Designing a nanobody against a thiamine biosynthesis protein

The target is a thiamine biosynthesis protein from Propionibacterium freudenreichii.

Target sequence: MKVIINGEATQVDADTVAALVSQRTGRALAPDGTPADGGRLGLAVALNDEVVLRRNWHATPLTEGATIEIVTATQGG

Starting nanobody, numbered sequentially along the chain: QVQLQESGGGLVQAGGSLKLSCTASGLTSSIGMMGWFRQIARKKREFVASISIYSGSTNYLDSVKGRFIISRDDAKNTLYLQMNSLKPEDTAVYYCAAWAVLDGEDDYTIEKYWGQGTQVTVSS

Structure prediction before any mutation:
């Protein structure tokens, strides 16, 4: 399926936001979107200009041509 | 809360250039990404460009790639859009956007903020 990630057209083999995040980070995710190996991902996701909360990543389908923003949390404020 | 204020819009002939600015104020340390959108009357806002604050990675709408350059001055919390080789099709209200990343129940959440917009008009 072809999607747009942070403005870049990308062919992905993922059907949910959780699967996409897992593939891009290389980290297995629990059903609530937390990394199975511990720690925090340090990122947030929007799909078609709407935020997808981490707990909802697993249940949020991707569609052909979707626009996705993956935003890294800032270091220190 | 984050406040965004755009400037730099105006009237320009086709082939010309403009540089838009967007100054962020308020809780700016939470901003993880900034970008530009544009809106032609009675149409949806269209993504133009974005820049990730942490990594500096940039992204562009295909039709502006190579003509527009997004950049940021970290010290001033100011986002820029250098628009070159402007076409009448680029005529729109340009909005600055910021994505604030907040530590919430599900690790991180995003709040999206918009400026008031600045008009860019490209005459043929």
């Amino acid at each position: 399926m072809k999607v747009i990630i942070n403005g870049e057209a990308t062919q992905v083999d993922a059907d949910t936001v959780a699967a996409l995040v897992s593939q891009r980070t290389g980290r297995a995710l629990a059903p609530d979107g937390t990394p199975a190996d511990g720690g925090r991902l340090g990122l947030a996701v929007a799909l078609n200009d709407e935020v997808v909360l981490r707990r909802n990543w697993h249940a949020t389908p991707l569609t052909e041509g979707a626009t996705i923003e993956i935003v890294t949390a800032t270091q220190g404020g | 809360q984050v406040q965004l204020q755009e400037s730099g819009g105006g009237l320009v002939q086709a082939g010309g250039s403009l540089k838009l600015s967007c100054t962020a104020s308020g809780l700016t340390s939470s901003i993880g990404m900034m970008g530009w959108f544009r809106q032609i009357a009675r149409k949806k806002r269209e993504f133009v460009a974005s820049i990730s604050i942490y990594s500096g990675s940039t992204n562009y709408l295909d039709s502006v790639k190579g003509r527009f350059i997004i950049s940021r001055d970290d010290a001033k919390n100011t986002l820029y859009l250098q628009m070159n080789s402007l076409k009448p099709e680029d005529t729109a209200v340009y909005y600055c956007a910021a994505w604030a990343v907040l530590d919430g129940e599900d690790d991180y959440t995003i709040e999206k903020y918009w400026g008031q917009g600045t008009q860019v008009t490209v005459s043929s």

All structures and changes in binding described here are computed predictions, and none has been confirmed by measurement.

1. Problem: How is the starting design's predicted binding affected by G32E/D106E? Solution: Negatively. In CDR1, Gly32 grazes the target's Val71 and Thr72. In CDR3, Asp106 makes a backbone hydrogen bond to the target's Arg54 and a salt bridge with Arg55. The variant has no reliable pose. Glutamate may crowd the space beside Gly32 or reach too far at 106, but the two effects cannot be separated.

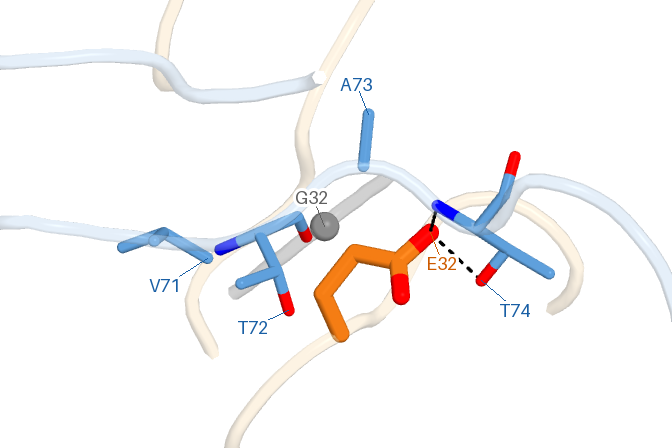
G32E beside target residues Val71 to Thr74, with the old residue gray, the new one orange and the target blue. Only one of the repeated predictions is pictured each time, with dashes for its possible hydrogen bonds; some don't hold up in repeat predictions, and the text doesn't count them.

2. Problem: Imagine a binder that differs from the current lead, still the starting design, only by G32V/M33H. How would its predicted affinity compare? Solution: It would be lower. Met33 in CDR1 rests against the target's Glu69 and Val71, and the variant cannot be placed with confidence. Valine adds a branched side chain where there was none, while histidine replaces a flexible chain with a polar ring. Either could spoil the fit.

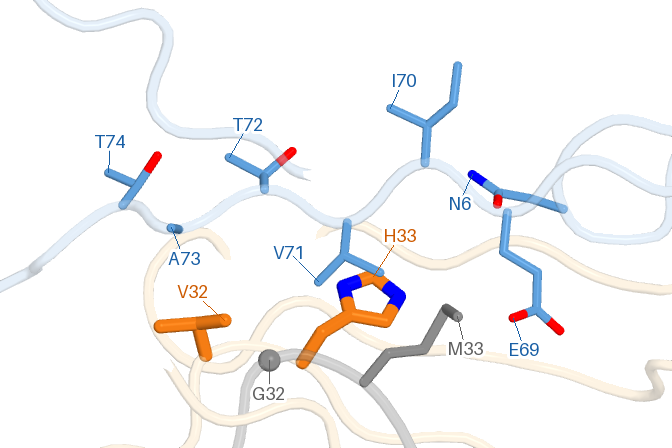
G32V/M33H with the target's Asn6 and Glu69 to Thr74.

3. Problem: True or false: with S30L, the binder is predicted to bind less well than the current lead. Solution: False; it is expected to bind about as well. Ser30 in CDR1 only brushes the target's Thr74, and leucine finds no lasting contact. A greasy side chain seems to have nothing to bury itself against here, so serine stays.

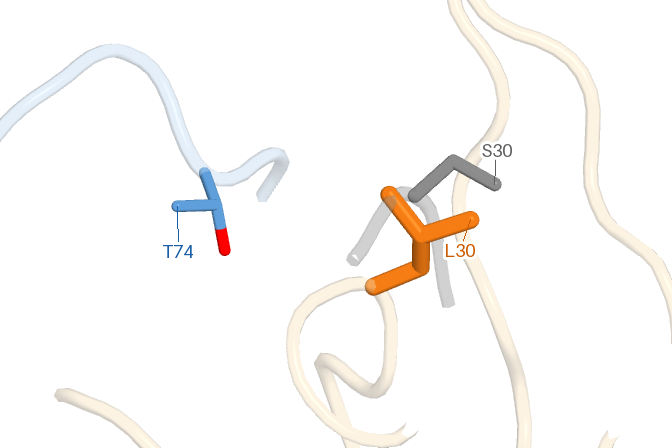
S30L near the target's Thr74.

4. Problem: Is predicted binding stronger or weaker with S30T/I31N? Solution: Weaker. Ser30 hardly reaches the target, and its CDR1 neighbor Ile31 has no consistent contact, yet the variant lacks a dependable pose. The contacts do not explain this, though a change in the loop's shape might.

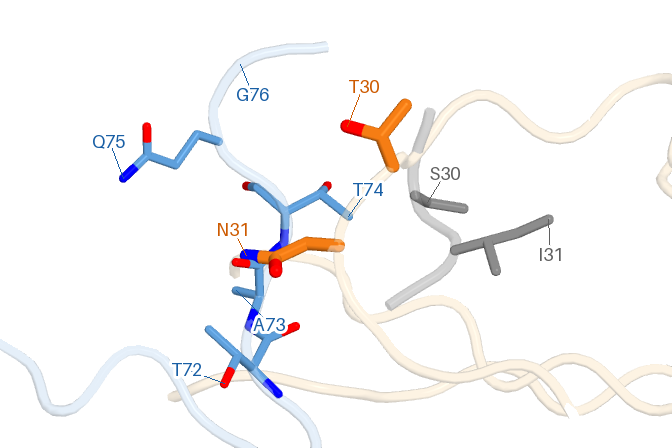
S30T/I31N laid onto the earlier design's pose, with target residues Thr72 to Gly76.

5. Problem: What does S52D/D103E do to predicted binding? Solution: It improves it, and this design becomes the current lead. In CDR2, Ser52 makes no steady contact, whereas Asp52 just reaches the target's Thr72. In CDR3, Glu103 loses the salt bridge that Asp103 makes with the target's Arg40, while the binder's Val101 gains packing against the target's Ala44. That nonpolar contact may help, but the gain has no clear explanation, and neither mutation can be credited alone.

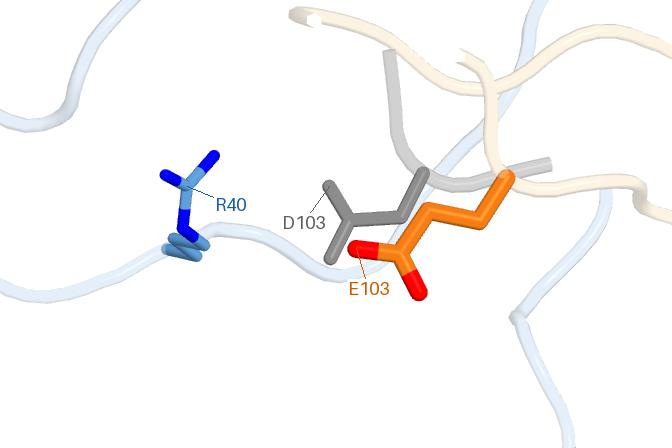
D103E with the target's Arg40.

6. Problem: Suppose the only change to the current lead is M33F. How would predicted affinity compare? Solution: It would be much lower. Met33 now lies against the target's Asn6 and Val71, and with phenylalanine no convincing pose emerges. Both side chains are hydrophobic, so shape is the likelier issue: methionine can bend into a gap that may exclude a rigid ring.

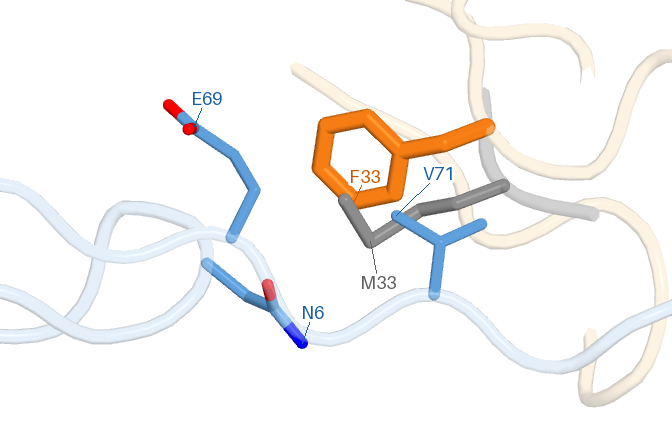
M33F with the target's Asn6, Glu69 and Val71.

7. Problem: True or false: S29V/S30N weakens predicted binding. Solution: False; it is about the same. Val29 loses the backbone hydrogen bond that Ser29 makes to the target's Thr74, but Asn30 settles against that threonine more fully than Ser30 does. These CDR1 changes may cancel, or both may matter little. The lead keeps its serines.

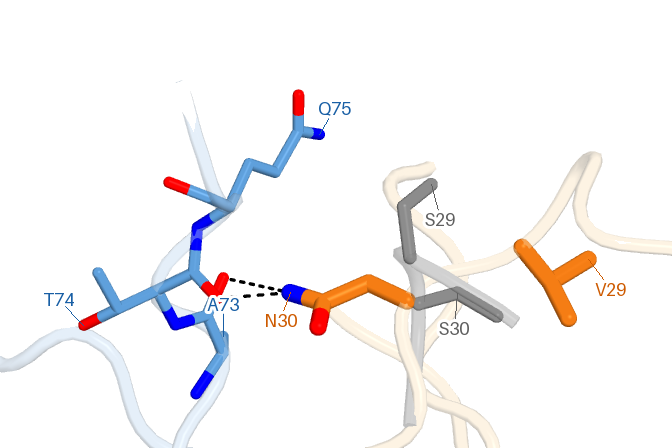
S29V/S30N with the target's Ala73, Thr74 and Gln75.

8. Problem: Which word fits predicted binding with M33R/Y54L, stronger or weaker? Solution: Stronger, and both mutations are carried forward. Arg33 keeps methionine's contact with the target's Asn6 but leaves Val71. In CDR2, Leu54 touches the target's Thr72, as tyrosine does, and also Thr74. In CDR3, Trp99 gains a hydrogen bond to the target's Glu69, while Val101 loses its contact with Ala44. Arginine is flexible like methionine, and leucine may suit the threonine methyl groups, but their separate contributions are unknown.

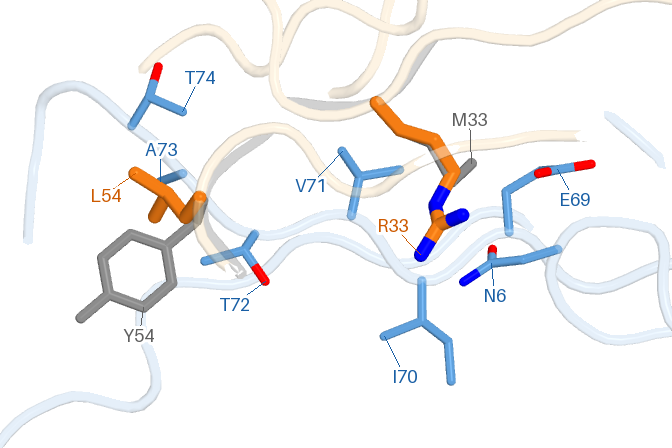
M33R/Y54L with the target's Asn6 and Glu69 to Thr74.

9. Problem: How is predicted binding affected by N59V? Solution: It isn't, really. Asn59 in CDR2 hydrogen-bonds to the backbone of the target's Asn6 and leans on Glu8. Valine cannot make that bond and instead lies against Gly7 and Glu8. The binder's Trp99 also loses its bond to the target's Glu69. Packing may make up for these losses, and the lead retains asparagine.

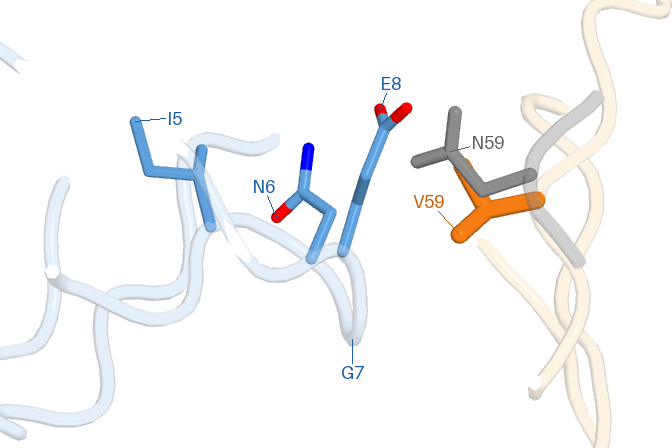
N59V with target residues Ile5 to Glu8.

10. Problem: Picture the current lead with I31P alone. Where would its predicted affinity stand? Solution: Lower. Isoleucine and proline both merely skim the target's Thr74, but the backbone hydrogen bond to that residue passes from the binder's Ser29 to Ser30. The binder's Val101 and Ile110 even gain contacts with the target's Ala44 and Ala46, respectively. Proline restricts the backbone, so the cost may lie in the shape of CDR1.

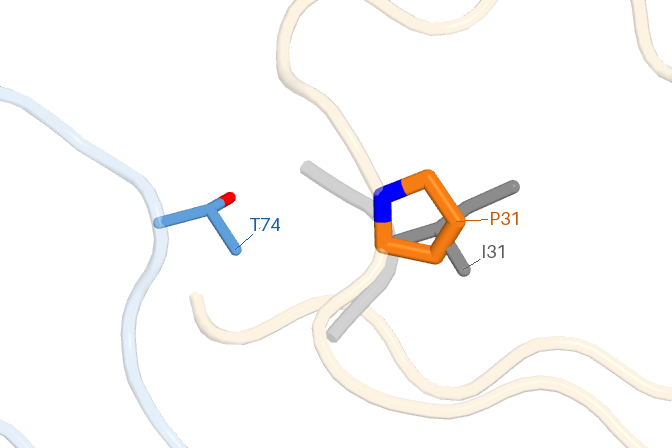
I31P beside the target's Thr74.

11. Problem: True or false: I31V/I110P leaves the binder with lower predicted affinity than the current lead. Solution: True, and by a wide margin. Ile110 in CDR3 covers the target's Ala44, Val45 and Val71, a hydrophobic patch on its strands. Pro110 keeps Ala44 and Val45 and adds Ala46 and Val51, but loses Val71. Neither a new backbone hydrogen bond from Val31 to the target's Thr74 nor renewed contact between the binder's Val101 and the target's Ala44 rescues the design. Losing Val71 or stiffening CDR3 could be costly, though Val31 may share the blame.

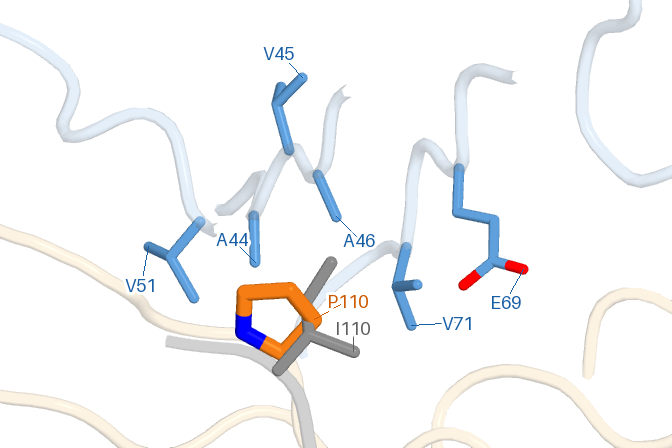
I110P with the target's Ala44 to Ala46, Val51, Glu69 and Val71.

12. Problem: Stronger or weaker: what is predicted for S30P/I110G? Solution: Far weaker, with no trustworthy pose. Glycine removes the side chain that covers the target's Ala44, Val45 and Val71, and proline constrains CDR1 where Ser30 lightly touches Thr74. Since position 30 tolerates leucine and asparagine, the uncovered patch is the likelier cause, although proline may do harm of its own.

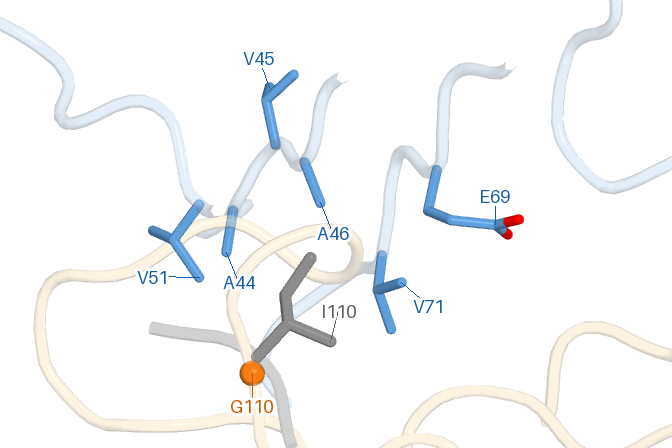
I110G laid onto the earlier design's pose, with the target's Ala44 to Ala46, Val51, Glu69 and Val71.

13. Problem: How does predicted binding respond to G104Y? Solution: Positively, making this design the current lead. Neither glycine nor tyrosine at this CDR3 position has a steady contact with the target, so contacts offer no explanation. Replacing glycine narrows the conformations open to a backbone, which might help hold the loop in its binding shape.

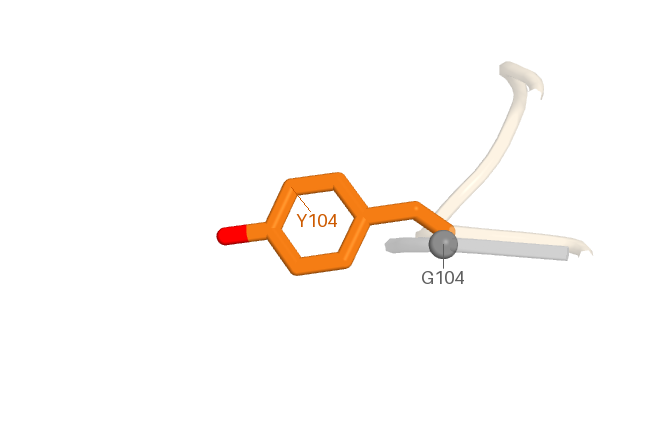
G104Y, with no target residue close enough to be drawn.

14. Problem: Imagine N59V again, now as the only change to the lead carrying Tyr104. How would predicted affinity compare? Solution: It would be roughly unchanged. Valine gives up the hydrogen bond to the backbone of the target's Asn6 and keeps the contact with Glu8, this time without gaining Gly7. The bond therefore seems worth little, perhaps because water can take its place. Asn59 stays.

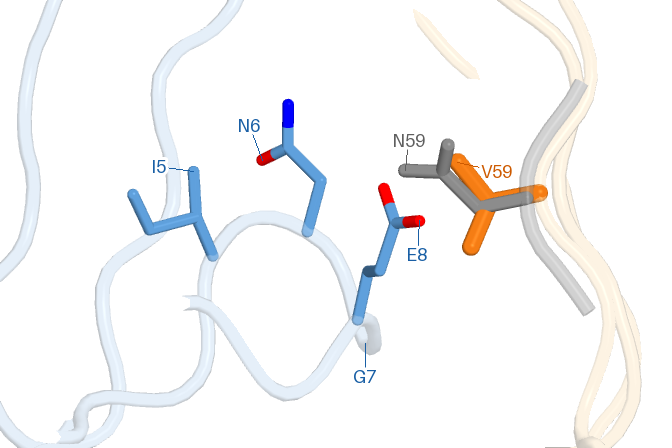
N59V in the Tyr104 background, with target residues Ile5 to Glu8.

15. Problem: True or false: with G32L/I110T, the binder is expected to hold the target less well than the current lead. Solution: True, much less well. Leu32 presses on the target's Ala73 in place of glycine's glancing contacts with Val71, Thr72 and Thr74, and the binder's Ser29 loses its bond to Thr74. Smaller and more polar than isoleucine, Thr110 keeps the target's Ala44 but loses Val45 and Val71. Both a displaced CDR1 and a poorly covered patch could contribute.

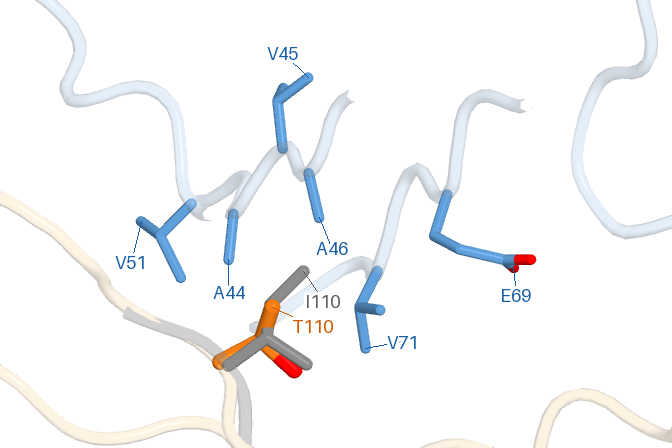
I110T with the target's Ala44 to Ala46, Val51, Glu69 and Val71.

16. Problem: Pick the word for predicted binding with I31A/G32S: stronger or weaker? Solution: Weaker. Ala31 grazes the target's Thr74 just as isoleucine does. Ser32 gains a hydrogen bond to the backbone of the target's Thr72, but the binder's Ser29 loses its bond to Thr74. Even a small side chain at 32 may shift CDR1, or the loop may need the bulk of Ile31.

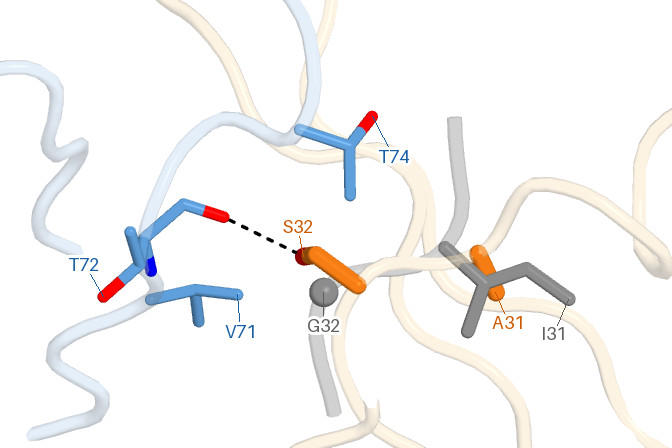
I31A/G32S with the target's Val71, Thr72 and Thr74.

17. Problem: How is predicted binding affected by I110A? Solution: Negatively. Alanine only skims the target's Ala44 and Val51, giving up isoleucine's packing on Ala44, Val45 and Val71. The rest of CDR3 adjusts: Trp99 reaches the target's Ala46, Glu105 pairs with its Arg55, and Lys112 switches its salt bridge from Glu69 to Asp49. These contacts do not make up the loss. With position 110 changed alone, this is the clearest sign that it needs hydrophobic bulk.

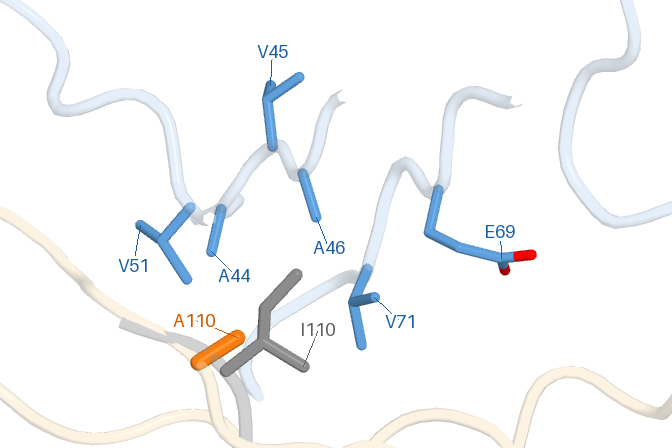
I110A with the target's Ala44 to Ala46, Val51, Glu69 and Val71.

18. Problem: Consider a binder that differs from the current lead only by V101M. How would its predicted affinity compare? Solution: It would be lower. Val101 in CDR3 sits on the target's Val71 and Ala73. Methionine keeps both and spreads to Gly42, Leu43, Ala44 and Thr72, while the binder's Asp52 gains a hydrogen bond to Thr72. However, the binder's Tyr108 loses the target's Leu43 and Ala73. The longer chain appears to take space that its neighbor uses better.

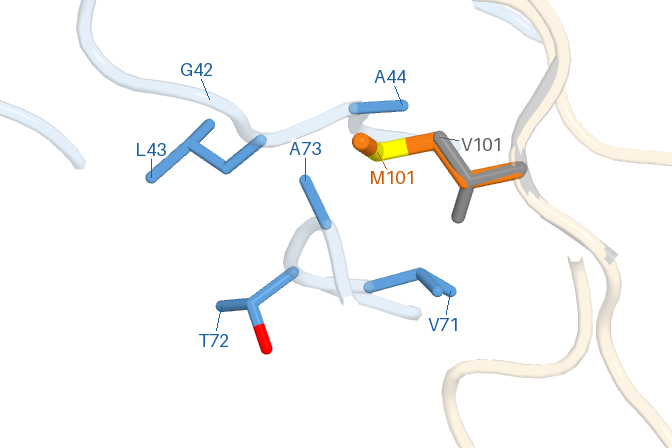
V101M with target residues Gly42 to Ala44 and Val71 to Ala73.

19. Problem: True or false: R33M/Y108S lowers predicted affinity relative to the current lead. Solution: True, and greatly. Tyr108 in CDR3 lies across the target's Arg40, Gly42, Leu43, Ala44 and Ala73, whereas serine offers only a hydrogen bond to the Leu43 backbone. Met33 keeps the target's Asn6 and regains Val71. The binder's Ser50 gains a bond to the Asn6 backbone and its Glu103 touches Ala73, but its Trp99 and Lys112 lose their polar links to Glu69. Removing the broad ring is a plausible main cause, though the return to methionine may also cost something.

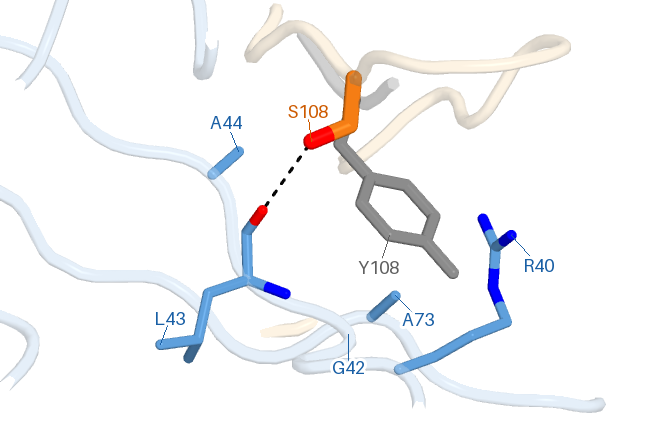
Y108S with the target's Arg40, Gly42 to Ala44 and Ala73.

The best design overall is design 13, which carries M33R/S52D/Y54L/D103E/G104Y. It is predicted to bind far better than the starting nanobody, with moderate confidence in the modelled interface.

Final sequence: QVQLQESGGGLVQAGGSLKLSCTASGLTSSIGRMGWFRQIARKKREFVASIDILSGSTNYLDSVKGRFIISRDDAKNTLYLQMNSLKPEDTAVYYCAAWAVLEYEDDYTIEKYWGQGTQVTVSS

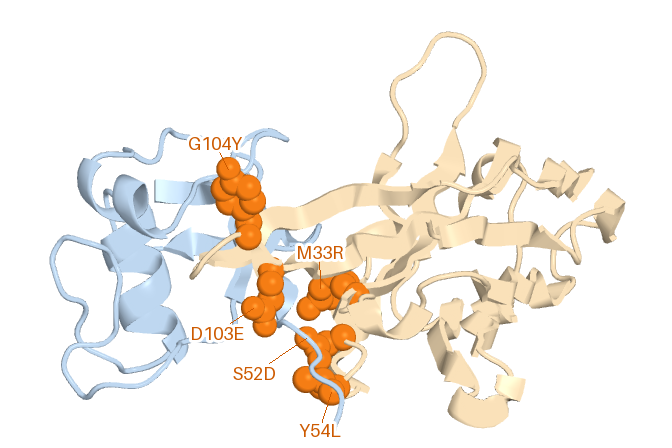
The final complex, with the target pale blue, the binder pale orange and the side chains that differ from the start as orange spheres.

What does this target want from a binder? The predictions favor a CDR3 that covers its hydrophobic strands, with a bulky aliphatic Ile110 on Ala44, Val45 and Val71, a compact Val101 on Val71 and Ala73, and a broad aromatic Tyr108 beside them. Charged and polar contacts surround this core in the final model, though their individual worth is largely untested. The binder's Trp99 and Lys112 engage the target's Glu69, its Asp106 and Asp107 pair with Arg54, and its Glu103 reaches Arg40 after all.

The predictions also favor tyrosine over glycine at binder position 104, and the pairs Asp52 with Glu103 and flexible Arg33 with aliphatic Leu54. Positions 29, 30 and 59 tolerate some variation. They disfavor shrinking Ile110, lengthening Val101, a phenyl ring at 33 and proline at 31. Gly32 and Tyr108 are best kept too, although they are only ever replaced alongside another mutation.